The binder covers a surface of the JAB domain-containing protein from Aquirufa aurantiipilula formed by the target's C-terminal strand, one helix and several neighbouring loops. All structures and binding outcomes described here are computational predictions, and none has been measured.

Target sequence: MKHSEFVAEIQLKYIPTNIKRRDLGSIRKSDEAYNFLYPLYDQDTIGLTEIFIVVFLNRASRVIGYNIHSIGGITGTVVDIKLILATALKCACSSILISHNHPSGNLEPSKNDKLQTNQLIKALEVFNLDLLDHIIVAPERGDYYSFTDDWLCKSISNS

Starting sequence of the 79-residue minibinder: SKTYTFEMTNKKGESITVTVEEEKREGTTYSEKLGKTYTAKVYDNDDGDEDTVIIKNTLTDKDGNFIASQNLEVPRAKN

Backbone model:
């Protein structure tokens, strides 16, 4: 079959999962994000290969859906910001949450992790989309790094 | 005037605050000491709770790079 022989119609497809919307609350903090993300990783491969997960959320910070990008090789996962933006715009989300795993269990963000995160947030800003957090996940349950967790936000007053 | 004040503090004890007037829906503070910008945006709570608002808190460095973000649900300011 020759893929270039015909013009294609491009569509976004929602594929139902076993996750019921009523069983989810809003995702507003790193621990809530992690609790949603960790089960999405295949426990048989979380210690072997990197994947990249994007979660799309509505204005109430409730999950619309998610993508799993790049079932990657041994040395890392390629992140395509254009694909992330295309999906975000098609599903009409207001914010996204991103995650990837470190099979070694080392939670320190790499230089490339930081660079890709910064490039993504700049691209999202053009379209008034928010990045809620970037969660790095290790194979052991409970082991994660949140880019946001180095800072604690508190309400001081509302008058 | 209805206002909100928020503070972000890191593990070293450094902090930065922002005040948001509800009429303006957004506030921004730059800290020269820290080289960071703190922006807070006020959104109505889409879950139907008219007594609360969602605050998107975002911290960036002087080049606009992402440092942190946290959403808070807080009571709507009165009087």

The binder's first strand pairs, backbone to backbone, with the target strand spanning Trp151 to Ser159. Its sixth strand and the preceding loop reach the target loops and the helix around Asn118. Each design adds mutations to the baseline, the best binder so far, and is compared with it.

The K36R variant is predicted to bind the target worse. Lys36, in the binder's fourth strand, rests against target Trp151. Arginine keeps the charge, but its broad guanidinium group may fit less well beside the indole ring. The variant has no reliable pose in which to check this, and lysine stays.

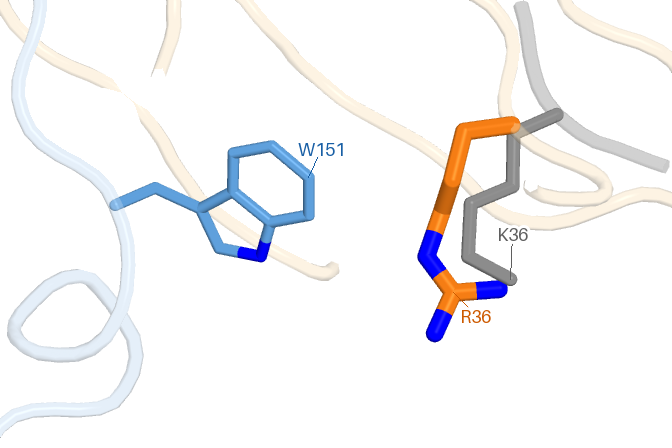
K36R beside target Trp151, with the old side chain in gray, the new one in orange and target residues in blue. Throughout, dashed lines are the polar contacts of just the one model drawn; the text counts only contacts that most of the models share.

For the F6I and E7L variant, the modelled interface binds far worse. In the binder's first strand, Phe6 contacts target Ser155, while Glu7 pairs with the backbone of target Lys154 and touches Ile156. The mutations remove an aromatic ring and a negative charge from this strand. Either loss could matter, and with the new placement uncertain, both mutations are discarded.

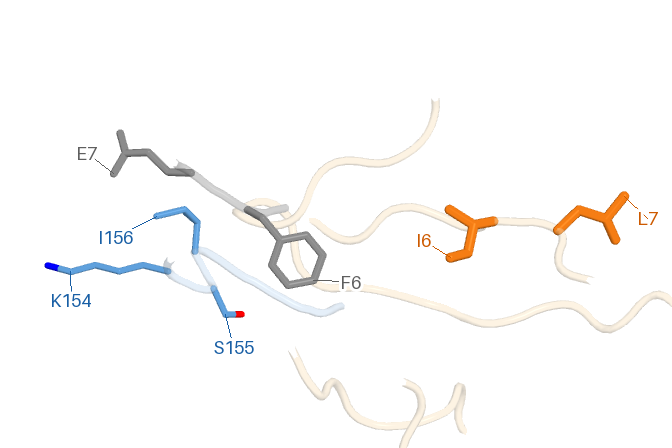
F6I and E7L, overlaid on the earlier pose, with target Lys154, Ser155 and Ile156.

With Y43F and R76I, the predicted association seems to deteriorate. Binder Tyr43, in the fourth strand, only grazes target Arg59 and Asp130, and binder Arg76, in the terminal loop, is just within reach of target Asn158. Such marginal contacts do not explain the decline, and the variant cannot be placed with confidence. The baseline is unchanged.

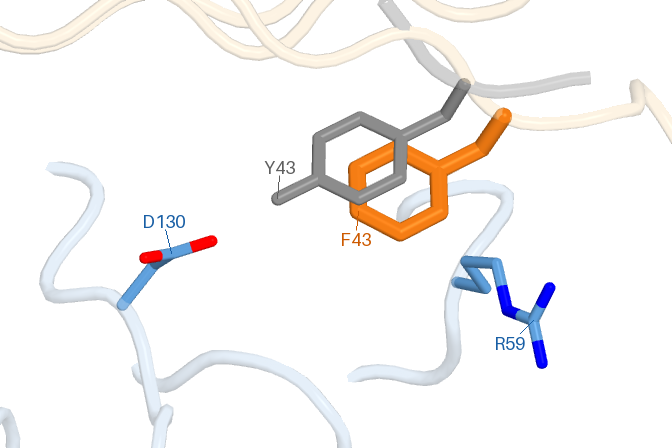
Y43F with target Arg59 and Asp130.

The binder bearing D47H and L59M is expected to engage the target about as tightly as the baseline does. At binder loop position 47, a salt bridge to target Arg62 gives way to histidine packing against Ala60. In the fifth strand, methionine meets target Trp151 as leucine did. The salt bridge may be dispensable, or the changes may offset each other. Neither is adopted.

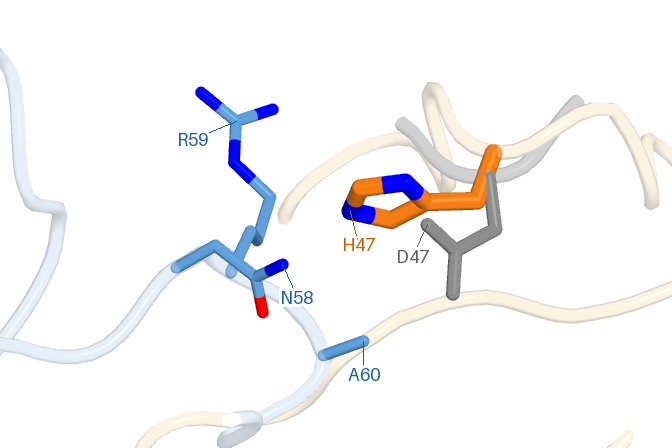
D47H, with the old binder overlaid on the new pose, near target Asn58, Arg59 and Ala60.

In this model, T9I appears to leave the binder better at binding the target. Position 9, in the binder's first strand, pairs with the backbone of target Leu152 both before and after the mutation. The new contacts arise elsewhere, as binder Lys41 forms a salt bridge and Tyr43 a hydrogen bond with target Asp130. Isoleucine is β-branched and favors strands, so it may help indirectly by steadying the sheet. This design becomes the baseline.

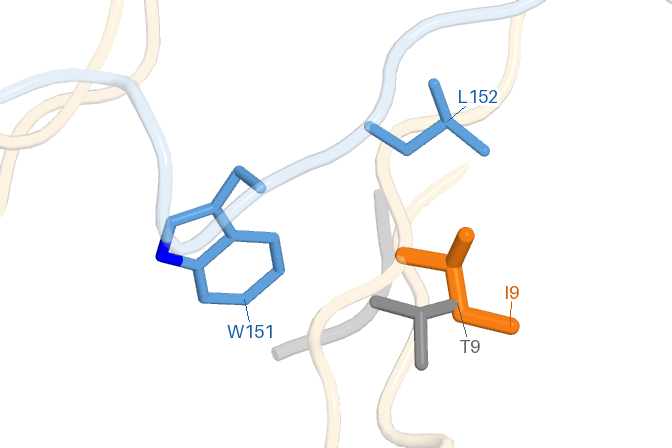
T9I with target Trp151 and Leu152.

The F66M variant is predicted to bind the target far worse. Binder Phe66 extends from a loop into a largely hydrophobic patch formed by target Thr117, Ile121, Leu131 and Phe147, while its backbone hydrogen bonds to Asn118. Methionine is also hydrophobic, but it is slender and flexible, and no dependable pose emerges. The patch probably needs the broad, rigid ring, which is retained.

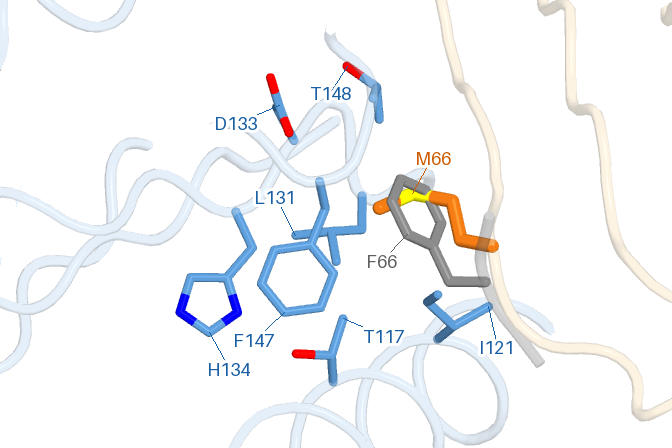
F66M among target Thr117, Ile121, Leu131, Phe147 and nearby residues.

For the I9W variant, the computed interface binds worse. Tryptophan preserves the backbone pairing with target Leu152 and adds packing against Leu152, Cys153 and Lys154. However, binder Tyr43 loses its hydrogen bond to target Asp130, and binder Glu73 no longer packs against target Arg28. Accommodating the large ring may shift the binder at a cost to distant contacts. Isoleucine remains.

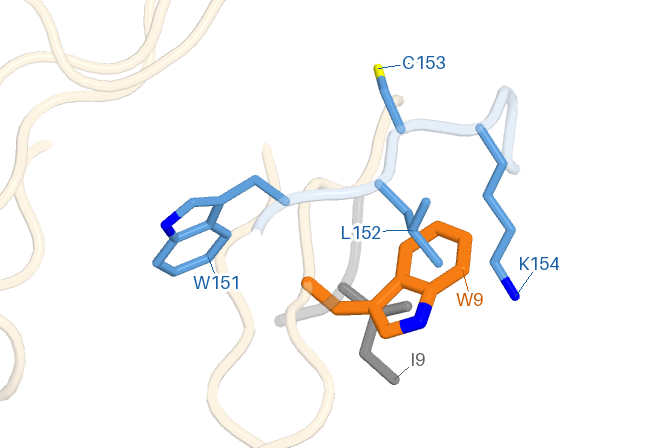
I9W alongside target Trp151, Leu152, Cys153 and Lys154.

With N71R, the predicted association seems to deteriorate sharply. Asn71, in the binder's sixth strand, hydrogen bonds to target Ser61 and lies against Arg28. The variant's pose is unresolved, but a long, positive side chain plausibly suffers both crowding and repulsion near target Arg28 and Arg59. The small, neutral amide is kept.

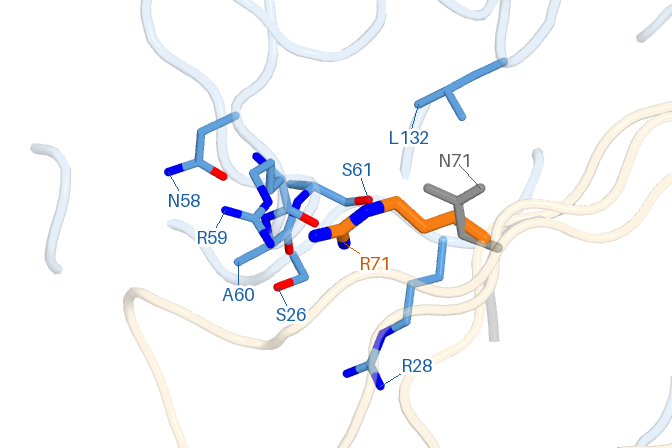
N71R, overlaid on the earlier pose, near target Arg28, Arg59, Ser61 and their neighbours.

The binder bearing N65R is expected to engage the target much less tightly than the baseline does. Binder Asn65, in the loop next to Phe66, both contacts and hydrogen bonds to Asn118 of the target helix. Arginine keeps the contact without the hydrogen bond, and it brings positive charge toward a helix that carries Lys122. Both effects may contribute, and the mutation is dropped.

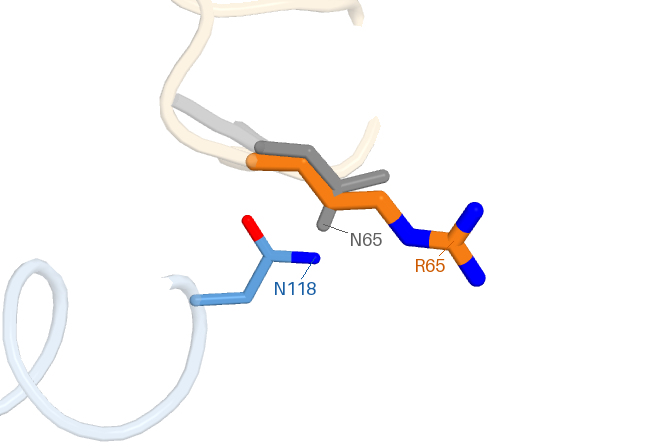
N65R with target Asn118.

In this model, N57Q and S69T together appear to leave the binder far worse at binding the target. Asn57, in the binder's fifth strand, touches target Cys153. Ser69, in the sixth, lies against target Leu132 and hydrogen bonds to the backbone of Leu131, while its own backbone bonds to Thr148. Each mutation adds a carbon where space may be limited, but the variant lacks a trustworthy pose and their effects cannot be separated. Neither is carried forward.

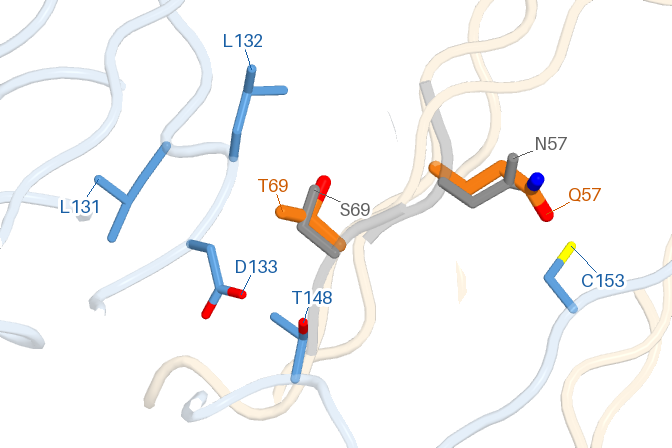
N57Q and S69T with target Leu131, Leu132, Asp133, Thr148 and Cys153.

The E7L and N57Q variant is predicted to bind the target worse. In the current baseline, binder Glu7 forms a salt bridge with target Lys154. Leucine keeps the backbone pairing and the contact with target Ile156 but cannot pair with the charge, and binder Gln57 only brushes target Cys153. Binder Tyr43 and Leu72 also lose their respective contacts with target Asp130 and Lys154. Each mutation has now appeared in two unfavorable pairs, though never alone, and the baseline stands.

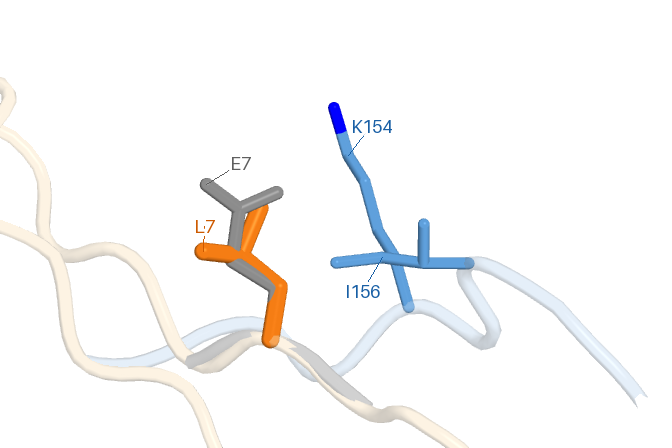
E7L with target Lys154 and Ile156.

For the Y43K and L72T variant, the modelled interface binds far worse. Binder Tyr43 hydrogen bonds to target Asp130, and Leu72, in the binder's sixth strand, covers target Cys153 and Lys154. Lysine could in principle pair with the aspartate, but it lacks the ring, and threonine offers less nonpolar surface than leucine. No clear pose shows which change matters more, and both are set aside.

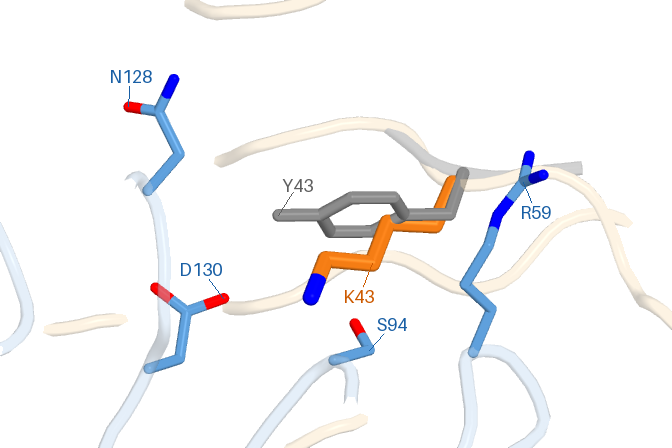
Y43K, overlaid on the earlier pose, with target Arg59, Ser94, Asn128 and Asp130.

With K56F, the predicted association seems to improve. Lys56, in the binder's fifth strand, forms a salt bridge with target Asp130 and hydrogen bonds with Ser94. Phenylalanine gives these up and lies across target Ser95, Asp130, Leu131 and Leu132. Covering the leucines is probably worth more than the polar bonds, for which water competes.

Elsewhere, binder Asp63 and Asn65 gain hydrogen bonds to target Lys122, and binder Phe6 reaches target Cys153. Binder Leu72 and Glu73 lose packing contacts. K56F joins T9I in the baseline.

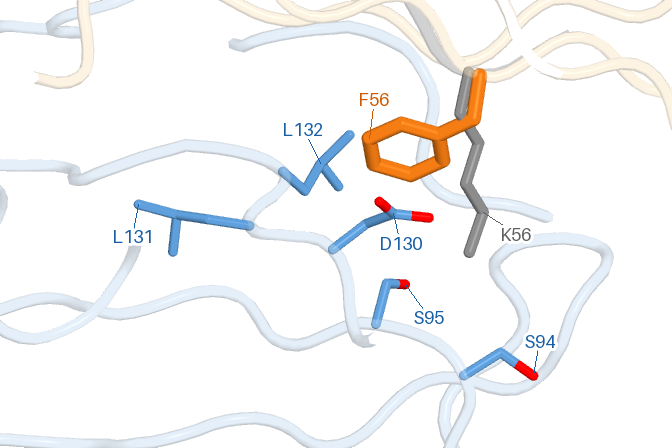
K56F with target Ser94, Ser95, Asp130, Leu131 and Leu132.

The binder bearing Y38I is expected to engage the target about as tightly as the baseline does. Tyr38, in the binder's fourth strand, scarcely reaches target Cys153, and isoleucine makes no persistent contact with the target. Binder Asp47 gains packing against target Arg62, without evident benefit. Position 38 seems peripheral, and the tyrosine is left in place.

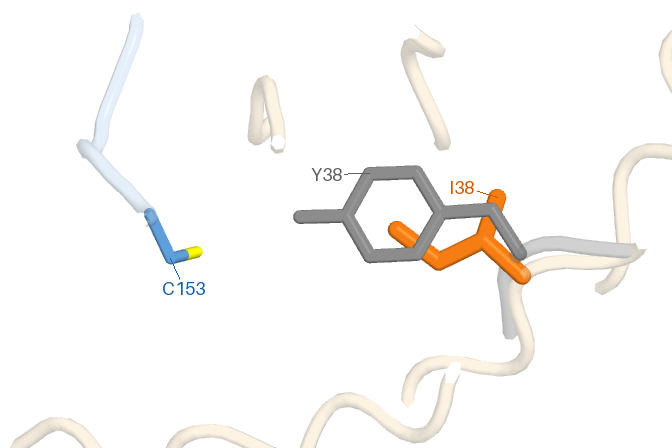
Y38I near target Cys153.

In this model, E73D appears to leave the binder no better or worse at binding the target. The shorter acid, in the binder's sixth strand, maintains the salt bridge to target Arg28 and also packs against it, while binder Asn65 regains a hydrogen bond to target Asn118. Either side-chain length apparently serves to reach the arginine. The baseline keeps Glu73.

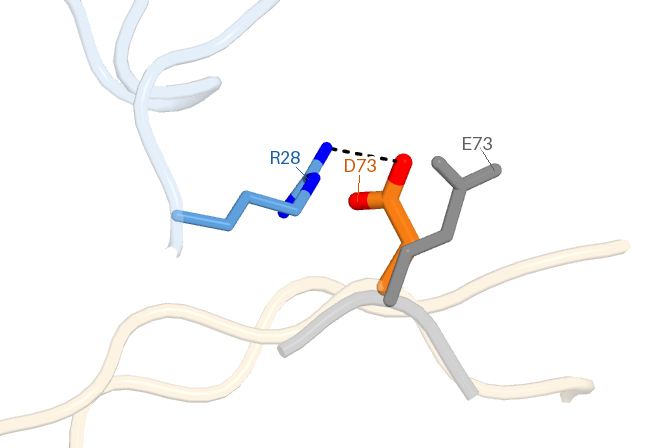
E73D with target Arg28.

The S69A and Q70K variant is predicted to bind the target better. Both positions lie in the binder's sixth strand. Alanine gives up the serine's hydrogen bonds to the backbone of target Leu131 and Leu132, packs against Leu132 and keeps the main-chain bond to Thr148. Gln70 rests on target Thr148 and Cys153, whereas lysine keeps the Cys153 contact and hydrogen bonds to the backbone of Thr148 and Trp151.

Binder Leu72 also returns to target Cys153, and binder Asn71 loses a hydrogen bond to target Arg28. A small methyl group may suit the leucine surface, and an amine the backbone carbonyls, but neither mutation is tested alone. Both enter the baseline.

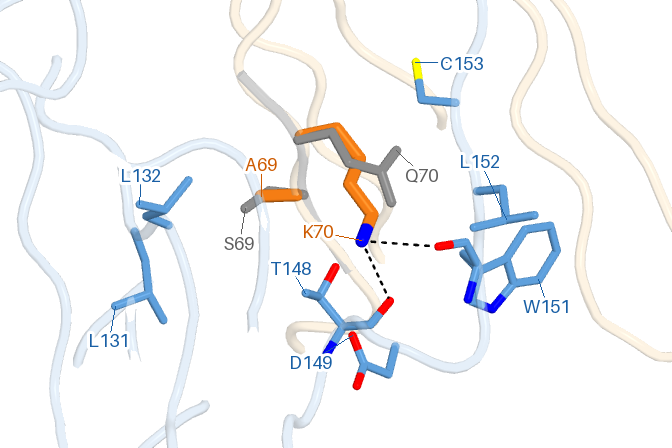
S69A and Q70K with target Leu131, Leu132, Thr148, Trp151, Cys153 and adjacent residues.

For the N65G and R76W variant, the computed interface binds far worse. Binder Asn65 lies against target Asn118 and hydrogen bonds to Lys122, while binder Arg76 hardly meets target Asn158. Glycine removes the amide and may loosen the loop carrying Phe66. This would fit the poor result for N65R, but the pose is uncertain and the tryptophan may also contribute. Both mutations are rejected.

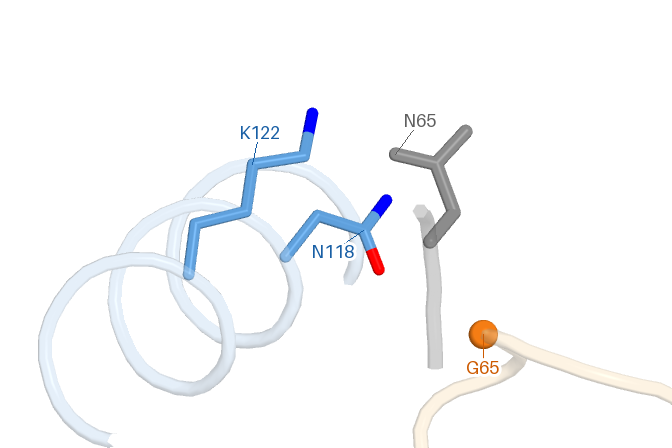
N65G, overlaid on the earlier pose, with target Asn118 and Lys122.

The best design overall carries T9I, K56F, S69A and Q70K. Its interface is modelled with confidence, and it is predicted to bind far better than the starting design.

Final sequence: SKTYTFEMINKKGESITVTVEEEKREGTTYSEKLGKTYTAKVYDNDDGDEDTVIIFNTLTDKDGNFIAAKNLEVPRAKN

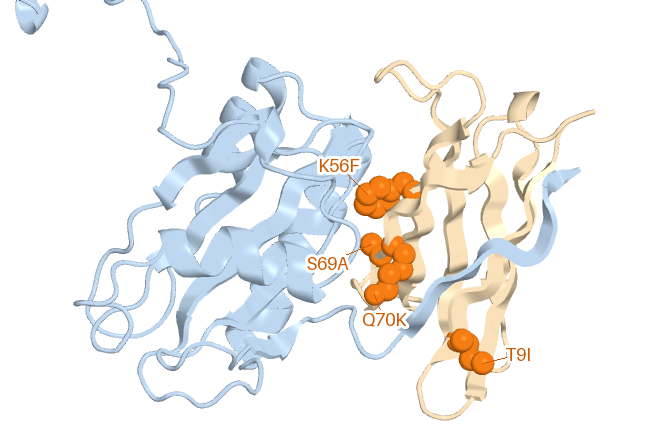
The final complex, with the target in pale blue, the binder in pale orange and the side chains that differ from the start as orange spheres.

Against this target, the predictions favor a binder that pairs with the C-terminal strand and covers the neighbouring hydrophobic surface. Binder position 9 does best with isoleucine, ahead of threonine or bulky tryptophan. Phenylalanine is preferred at binder position 66, against target Ile121 and Phe147, and at 56, over target Leu131 and Leu132. Binder Ala69 and Lys70 are favored as a pair, supplying a small side chain at target Leu132 and a long hydrogen-bond donor for the target backbone.

Around this core, the predictions favor lysine at binder position 36 beside target Trp151, and asparagine at 65 and 71, facing the target helix and the loop around Ser61. Either acid serves at binder position 73 opposite target Arg28. Binder Phe6, Glu7, Tyr43, Asn57, Leu72 and Arg76 are prudently retained, although the evidence comes only from paired mutations, while positions 38, 47 and 59 tolerate the changes tried. The clearest substitutions to avoid in the binder are arginine at 36, 65 or 71, methionine at 66 and tryptophan at 9.